# A nanobody against a fungal cell morphogenesis protein

The target is a cell morphogenesis protein N-terminal domain-containing protein from Mucorineae fungi, and its sequence here may represent a single domain. The site is mostly helical, with a mix of hydrophobic and charged side chains.

Target sequence: MNFNNEHMNNQNIVTKNSTSSLAEHNSTSISSADYSLNVIFSQFENAADTKMSLILNLGVDSDIDLRKLLGRGVDESFDKVIYSLSSLAATQQSAVIDAVMRWRKAKVEPLDPSVIKRVRTFSDSAPLSRTRQIHSVLKERQSLASVFILCRALIEIIKKLVPGSLPDDLGENLEEIVFNQLKKADPEAIKRSKNRTASMDLFAELIGELFILLML

Starting nanobody (VHH): QVQLVESGGGLVQPGGSLRLSCAASGITLRYYEVGWYRQAPGKQRELVARSISESDINYADSVKGRFTISRDNDKSTVYLQMNSLKPEDTAVYYCNIKNFFADDDDDDGSWGQGTQVTVSS

A model of the two together, with the target as the first chain:
């Protein structure tokens, strides 16, 4: 989704939910750092949502390959958006991490309305078992694609951090969350799915970057 | 190694109140959805309240206006304030947390052991 207005605006898309004390004053200014994060995260969010929409609208029986759709080097403009977001991490590490984590959570809570519409269309003309299969496929795509994008963003963010710059409890919390994804994985399901394998590789890479950051 | 310990259940008269607590040692709740579920005898476990953040909260219709979920990040604790209790609220109440990598349908969250709430005249 592109901005309707290409000029910079005072929009606070990502960090406003933590600024209740600012609501007690006239909203007369947003810090330069908050403005930059909001603009750059909005660019990431728009690019990531566009990728999600593309992937969810591919044919239901298509054999999609998330590495080929979302991997490094596949789409230079998407790589640049992730790099731009990661460049803010050195000064706003917690806010950037919060933003991408909340983006991920939002992607999986409700199914995309276009997904729901596609499932309804097939259910009008297909047996119930096929309808359930279609729903399962599209739900899995939504989950795997969004976590792929999240991990790509987090890896670049973590790489930009200086050891000791991330609050210890936040870093340890992220490490445990990612490690838990590796521990709970079903090896047989991974063997049969290139996209689940891709997720595991990203989790392993992210855990490696977090380990370097937290142990050094 | 997240451990969840629920407390605060008990026997209470209709119209009474209870406050459930769930201690989540070893983590901050920052990137976790937190929730309360309940299971009455012979019934399926059902959602009571869930909180994605302090501002993103959902309640079951049967408890709206009577129950309030909250969290205390400094104490790593989730609460359920239950007011205007009714006999149909009688159940074992379970605390649940899920990190933001998890899907809603994945069974990868952590669960407490449960605490009994009995509403009886």
């Amino acid at each position: 989704m592109n901005f309707n207005n290409e000029h910079m605006n005072n929009q606070n898309i990502v960090t406003k939910n933590s600024t209740s004390s600012l609501a007690e004053h006239n909203s007369t200014s947003i810090s330069s750092a908050d403005y930059s994060l909001n603009v750059i995260f909005s660019q990431f969010e728009n690019a990531a949502d566009t990728k999600m929409s593309l992937i969810l609208n591919l044919g239901v029986d298509s054999d999609i390959d998330l590495r080929k759709l979302l991997g490094r080097g596949v789409d230079e403009s998407f790589d640049k958006v992730i790099y731009s977001l990661s460049s803010l991490a050195a000064t706003q590490q917690s806010a950037v991490i919060d933003a991408v984590m909340r983006w991920r959570k939002a992607k999986v809570e409700p199914l995309d309305p276009s997904v729901i519409k596609r499932v309804r269309t097939f259910s009008d003309s297909a047996p119930l078992s096929r309808t359930r299969q279609i729903h399962s496929v599209l739900k899995e795509r939504q989950s795997l694609a969004s976590v792929f994008i999240l991990c790509r963003a987090l890896i670049e963010i973590i790489k930009k951090l200086v050891p000791g710059s991330l609050p210890d409890d936040l870093g340890e919390n992220l490490e445990e969350i990612v490690f838990n994804q590796l521990k709970k994985a079903d090896p047989e399901a991974i063997k049969r799915s290139k996209n689940r394998t891709a997720s595991m590789d990203l989790f392993a890479e992210l855990i490696g970057e977090l380990f370097i950051l937290l142990m050094l | 190694q997240v451990q969840l310990v629920e407390s605060g259940g008990g026997l209470v008269q209709p119209g009474g109140s209870l406050r459930l607590s769930c201690a989540a040692s070893g983590i901050t709740l920052r990137y976790y959805e937190v929730g309360w579920y309940r299971q009455a005898p012979g019934k399926q476990r059902e959602l009571v309240a869930r909180s994605i953040s302090e501002s993103d909260i959902n309640y079951a219709d049967s408890v709206k206006g009577r129950f309030t979920i909250s969290r205390d990040n400094d104490k790593s604790t989730v609460y359920l304030q239950m007011n205007s209790l009714k006999p149909e609220d009688t159940a074992v109440y379970y605390c649940n947390i899920k990190n933001f990598f998890a899907d809603d349908d994945d069974d990868d969250g952590s669960w407490g052991q449960g605490t009994q709430v009995t509403v009886s005249s």

Residues are numbered sequentially along each chain, not by an antibody scheme. All structures and outcomes come from computation, not from experiment. Each trial makes substitutions in the current lead, the best design so far, within its binding loops CDR1, CDR2 and CDR3.

## Around the target's Arg102 and Arg104

What does T28S+S53W do to the starting nanobody? It comes out ahead in the prediction and becomes the current lead. In CDR1, Ser28 keeps threonine's backbone hydrogen bond to target Asn173, with less packing. In CDR2, Ser53 has no lasting contact, whereas Trp53 lies against target Asp98 and Arg102. That broad ring plausibly supplies the gain, though the two substitutions are not tested separately.

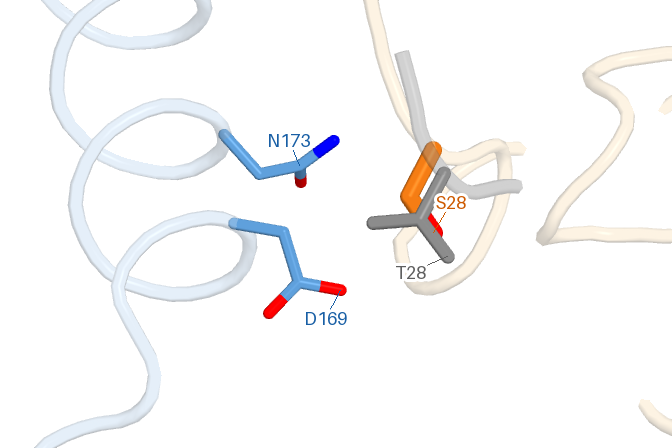
T28S beside target Asp169 and Asn173, with the old side chain in gray, the new one in orange and target residues in blue. These views use one predicted model apiece and draw its polar contacts as dashes; only those that persist from model to model count as bonds in the text.

How does S55D+D103G fare? This pair also finishes ahead, and both substitutions carry forward. Where serine makes no stable contact, the binder's Asp55 forms a salt bridge with target Arg102. In CDR3, Gly103 gives up a salt bridge to target Arg104 and a hydrogen bond to Ser143, while binder Asp107 replaces Asp108 as the partner of target Lys184. The new CDR2 charge pair may outweigh the losses.

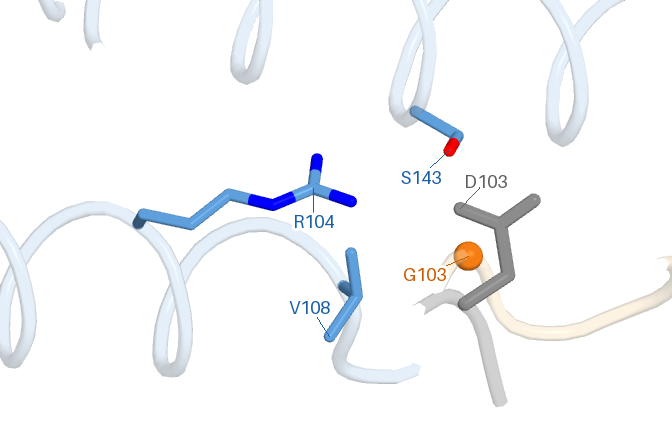
D103G near target Arg104, Val108 and Ser143.

What if S28T+W53S+G103D restores the starting residues at these positions? The prediction puts it behind the current lead. The binder's Thr28 rests against target Asn173 again, but Asp103 only grazes its former partners. Ser53 offers target Arg102 a hydrogen bond in place of ring packing, and binder Asp55 loses its salt bridge, suggesting that tryptophan helps hold that pair together.

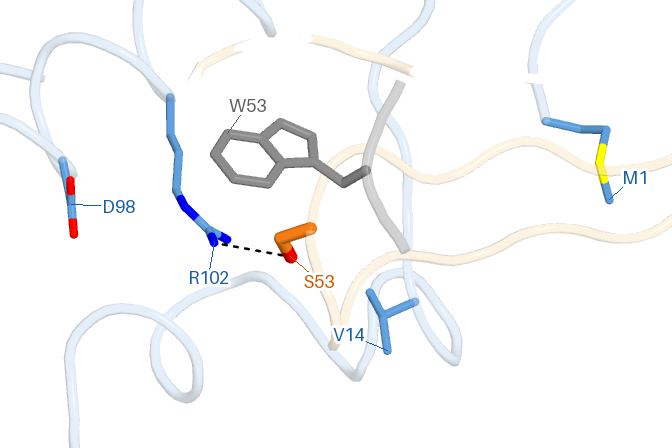
W53S with target Asp98 and Arg102.

## The aromatic residues around the target's Met101

Where does Y31Q+F100K+D107L land? Far behind, and the nanobody cannot be placed reliably. In the current lead, Tyr31 of CDR1 nestles among target Ile97, Met101, Leu170, Leu174 and Ile177 and hydrogen bonds to Asp98. Phe100 of CDR3 lies against target Met101 and Lys105. Polar replacements probably suit these surfaces poorly, and leucine cannot reproduce Asp107's salt bridge to target Lys184.

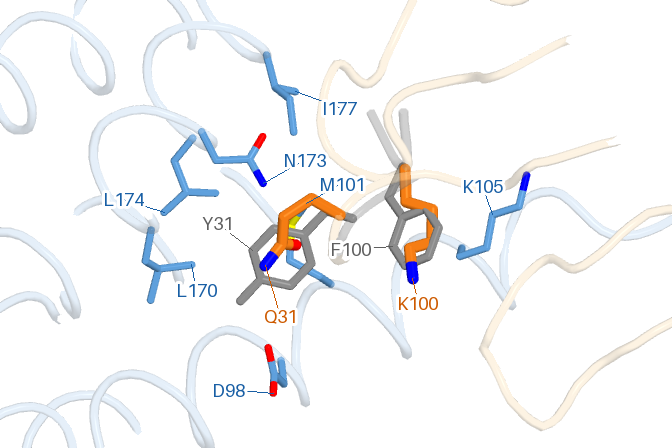
Y31Q+F100K laid onto the earlier design's pose, near target Asp98, Met101, Lys105 and Leu174.

How about F100I+D107N? It comes out far behind in the prediction. The binder's Ile100 retains phenylalanine's partners, including a backbone hydrogen bond to target Arg104, but neighboring Phe101 loses touch with target Val147. Neutral Asn107 drops the salt bridge to target Lys184. These changes hardly explain so large a fall, although a branched side chain may fit less well than a flat ring.

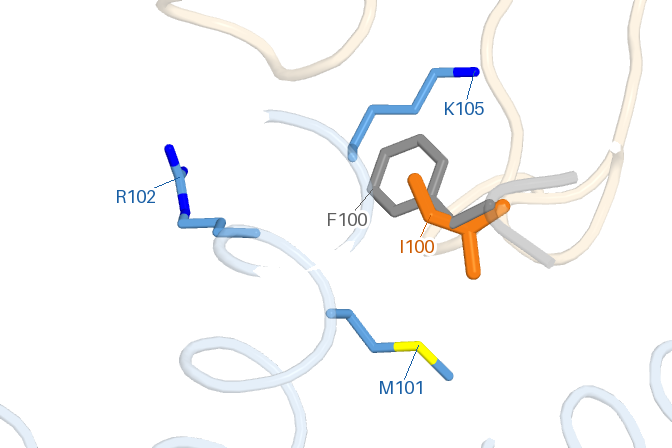
F100I beside target Met101, Arg102 and Lys105.

What follows from W53A+D55V+F101L? The variant falls far behind. The binder's Phe101 reaches into a hydrophobic pocket that includes target Met101, Val147, Leu150, Leu154 and Phe203, while leucine keeps packing only with Ile177, Val178 and Gln181. In CDR2, Ala53 loses target Asp98 and Val55 loses the salt bridge to target Arg102. An underfilled pocket is a likely contributor.

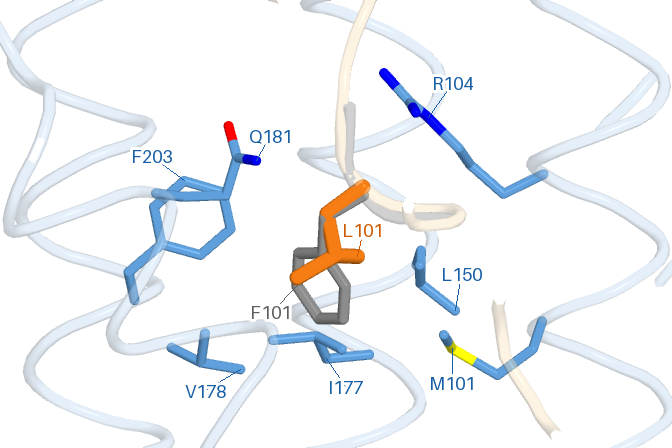
F101L among target Met101, Leu150, Ile177, Val178 and Phe203.

How does W53Q+F100W compare? It ends up behind the current lead. The binder's Trp100 preserves phenylalanine's contacts and adds target Arg102, while Gln53 exchanges packing against target Asp98 and Arg102 for a hydrogen bond to the arginine. The cost could lie in the missing CDR2 ring or in the extra bulk at position 100.

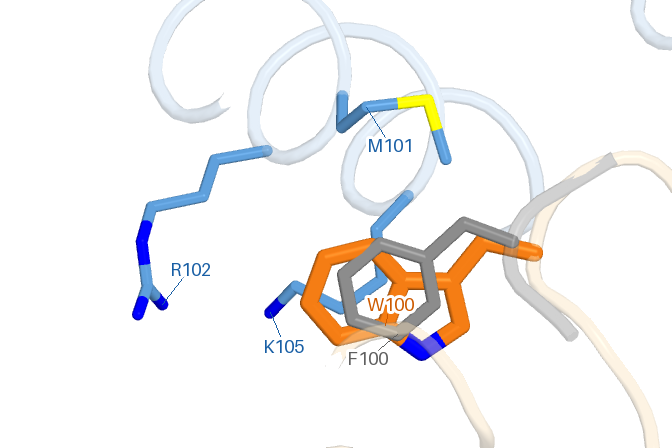
F100W with target Met101, Arg102 and Lys105.

What happens with Y31N+W53R? The prediction leaves it far behind, with no dependable arrangement of the complex. Asparagine is probably too short and polar to cover the hydrophobic patch under binder Tyr31. Arg53, meanwhile, would bring a positive charge close to the target's own Arg102, where tryptophan offers a neutral face.

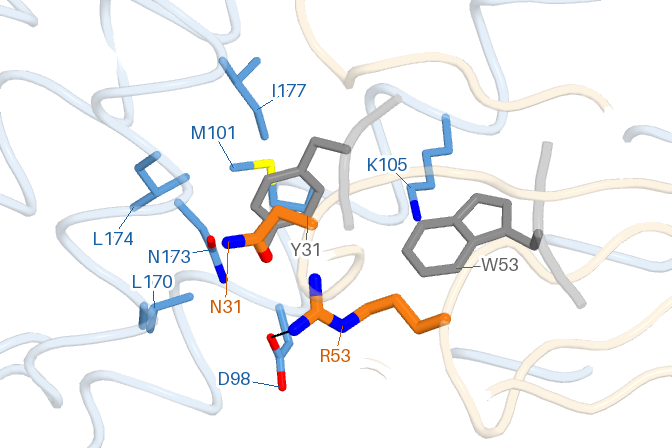
Y31N+W53R, shown with target Asp98, Met101, Leu170 and Leu174.

## CDR1 and the neighboring stretch of CDR3

What is the effect of R30K+E33Q+D107N? It comes out behind in the prediction. The binder's Lys30 keeps arginine's salt bridge to target Asp98, but Gln33 and Asn107 lose those to target Lys105 and Lys184. The nanobody shifts, its Asp56 picking up Lys105 while its Asp55 lets go of Arg102. Neutralizing acids that face lysines may be the main cost.

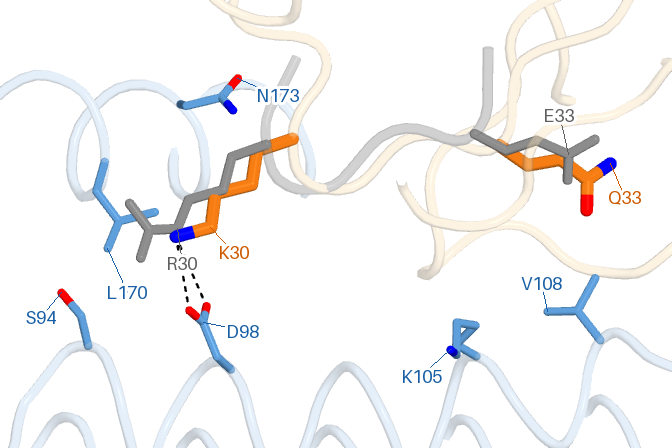
R30K+E33Q near target Asp98, Lys105 and Val108.

How does Y31E+Y32R turn out? Far behind, with the nanobody's position left uncertain. The current lead's Tyr31 covers a hydrophobic patch, and its Tyr32 leans on target Ile177. Charged side chains are costly to bury, which probably makes them poor substitutes here.

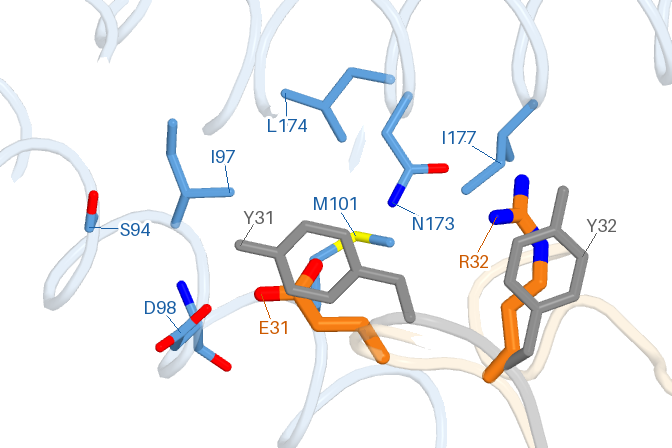
Y31E+Y32R laid onto the earlier design's pose, beside target Ile97, Asp98, Met101 and Ile177.

And R30Q+F100D? This variant also trails far behind. The binder's Gln30 trades the salt bridge with target Asp98 for a backbone hydrogen bond to Asn173. Asp100 abandons the packing against target Met101 and Lys105, the nanobody moves, and its Glu33 loses Lys105 too. A small acid seems unable to stand in for the ring, even beside a lysine.

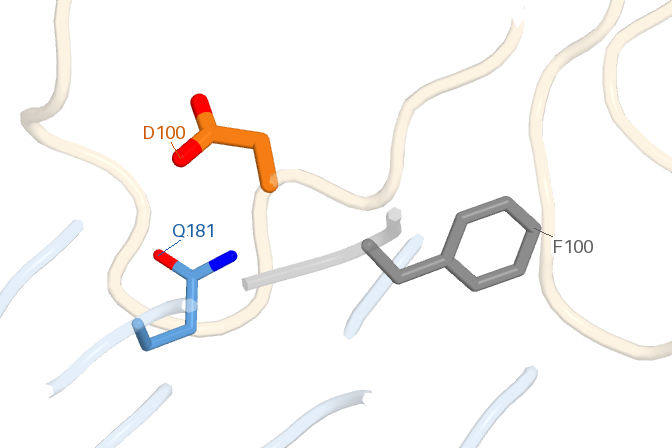
F100D near target Gln181, with the old binder laid onto the new pose.

What comes of F101Y+D105E in CDR3? The design lands far behind in the prediction. The binder's Glu105 maintains the salt bridge to target Lys139. Tyr101 still touches target Ile177 and Gln181 but loses the rest of the pocket, and binder Tyr32 slips off Ile177. The likeliest reading is that this oily cavity cannot accommodate the added hydroxyl.

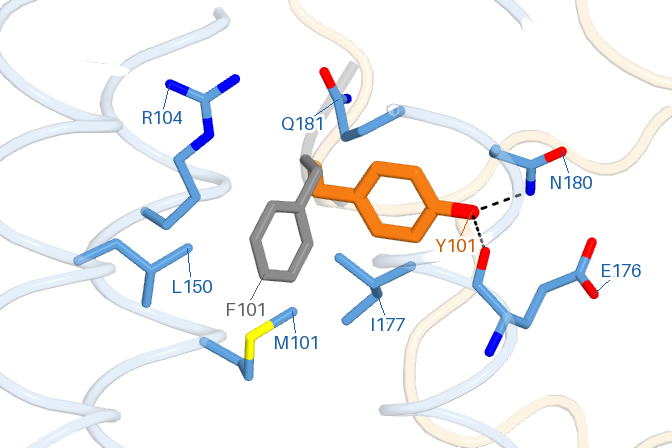
F101Y with target Met101, Leu150, Ile177 and Gln181.

Where does Y31F+Y32L+F100E finish? It comes out far behind, and no trustworthy binding geometry emerges. The binder's Phe31 lacks the hydroxyl that bonds to target Asp98, Leu32 removes a ring from target Ile177, and Glu100 puts charge where phenylalanine meets target Met101. Any of these could matter, so the hydroxyl's own value remains unknown.

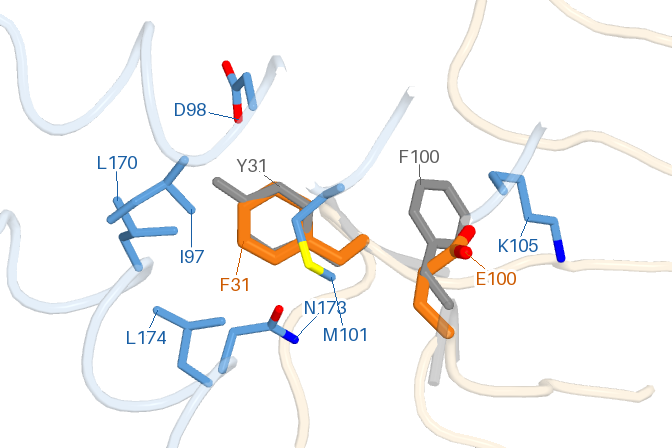
Y31F+F100E, shown with target Asp98, Met101 and Lys105.

## The acidic stretch of CDR3 and the rim of the site

What does A102S+G103D+D104P bring? It comes out ahead in the prediction and takes over as the current lead. The binder's Ser102 keeps alanine's backbone hydrogen bond to target Arg104. Asp103 regains its salt bridge to that arginine and its hydrogen bond to target Ser143. Pro104 sits against target Val108, whereas the aspartate it replaces touches Lys139, and target Lys184 passes from binder Asp107 back to Asp108.

The earlier return of Asp103, in S28T+W53S+G103D, does not restore its bonds. Proline restricts the backbone and may help aim the acid at its partners, though no variant isolates that effect.

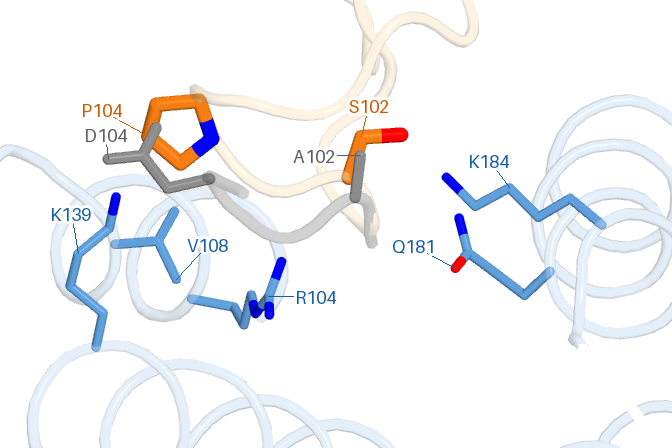
A102S+D104P near target Arg104, Val108 and Lys139.

How does Y32W+W53Q+D55E perform? It drops far behind the current lead. The binder's Trp32 stays on target Ile177 and adds a hydrogen bond to Asn173, and Glu55 preserves the salt bridge to target Arg102. Gln53, however, only brushes target Asp98 and Arg102. Lost tryptophan packing is the visible cost, though it may not account for the whole decline.

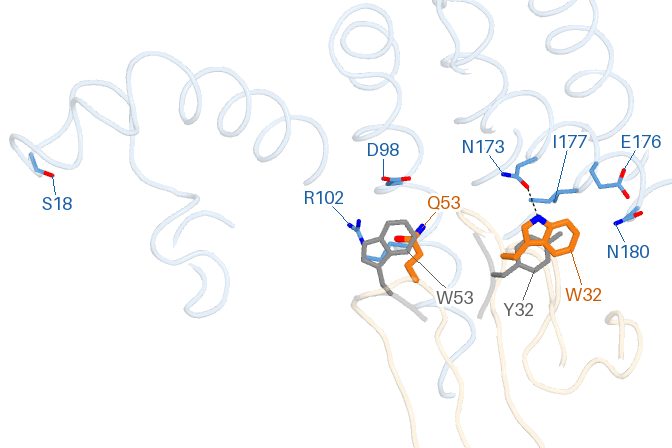
W53Q+Y32W with target Asp98, Arg102, Asn173 and Ile177.

What about R30Y+S102E? The prediction places it behind. The binder's Tyr30 replaces the salt bridge to target Asp98 with a hydrogen bond and packing, and takes over from Ser28 in bonding to target Asn173. Glu102 adds a salt bridge to target Lys184. The contacts give no clear explanation, but the charge pair at position 30 may be worth more than these additions.

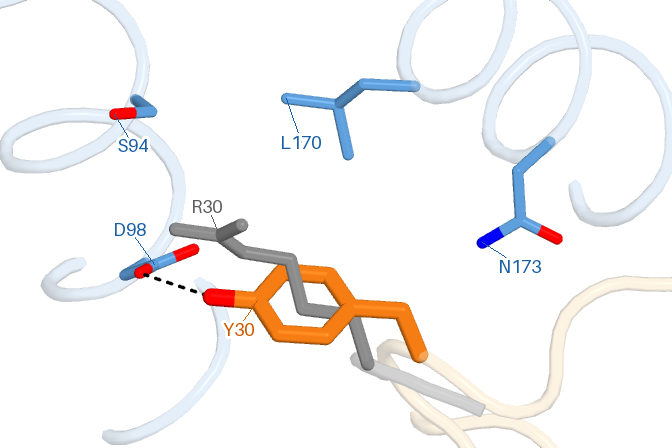
R30Y beside target Ser94, Asp98, Leu170 and Asn173.

What does P104A+D106N change? It comes out behind in the prediction. The binder's Ala104 loses proline's contact with target Val108, and Asn106 loses the salt bridge to target Lys184. The nanobody shifts and its Asp103 parts from target Arg104. This fits the idea that proline organizes the loop, although the missing charge could also be responsible.

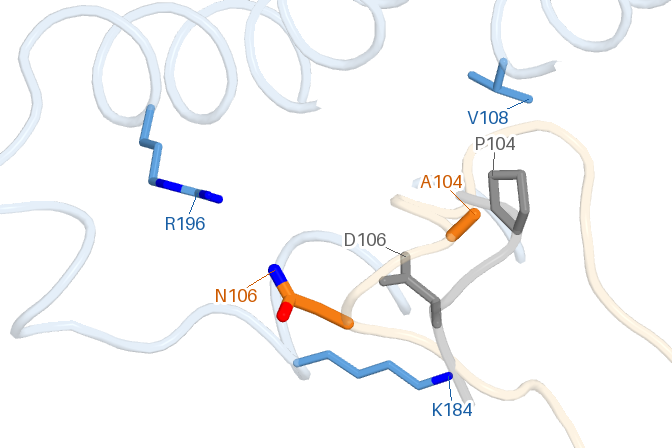
P104A+D106N near target Val108, Lys184 and Arg196.

## The whole interface

The best design overall is the one produced by A102S+G103D+D104P. Since position 103 is back to aspartate, it differs from the start by T28S+S53W+S55D+A102S+D104P. It comes out far ahead of the starting nanobody, with a confidently predicted interface.

Final nanobody: QVQLVESGGGLVQPGGSLRLSCAASGISLRYYEVGWYRQAPGKQRELVARSIWEDDINYADSVKGRFTISRDNDKSTVYLQMNSLKPEDTAVYYCNIKNFFSDPDDDDGSWGQGTQVTVSS

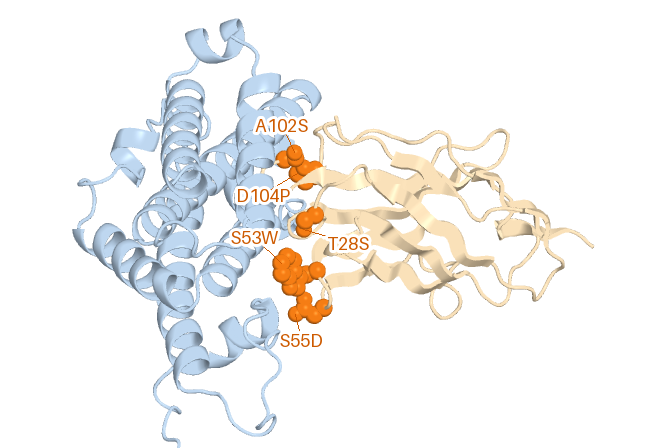
The final complex, with the target in pale blue, the binder in pale orange and side chains that differ from the start as orange spheres.

The predictions favor a binder with an aromatic center: Phe101 in the pocket around target Leu150 and Phe203, Phe100 against target Met101 and Lys105, and Tyr31 on the patch beside target Asp98. Next to these, Tyr32 covers target Ile177 and Trp53 lies over target Asp98 and Arg102.

Around that center, they favor complementary charges. The binder's Arg30 pairs with target Asp98, while its Glu33, Asp55, Asp103 and Asp105 meet target Lys105, Arg102, Arg104 and Lys139, respectively. Its Asp106 and Asp108 share target Lys184, in a loop that Pro104 may steady.

Because the substitutions come in groups, lessons about single positions remain inferences. Still, the predictions argue against shrinking the binder's Phe101 or giving it a hydroxyl, putting polar or charged residues in place of its Tyr31 or Phe100, giving up its Trp53, and neutralizing the acids that face the target's lysines.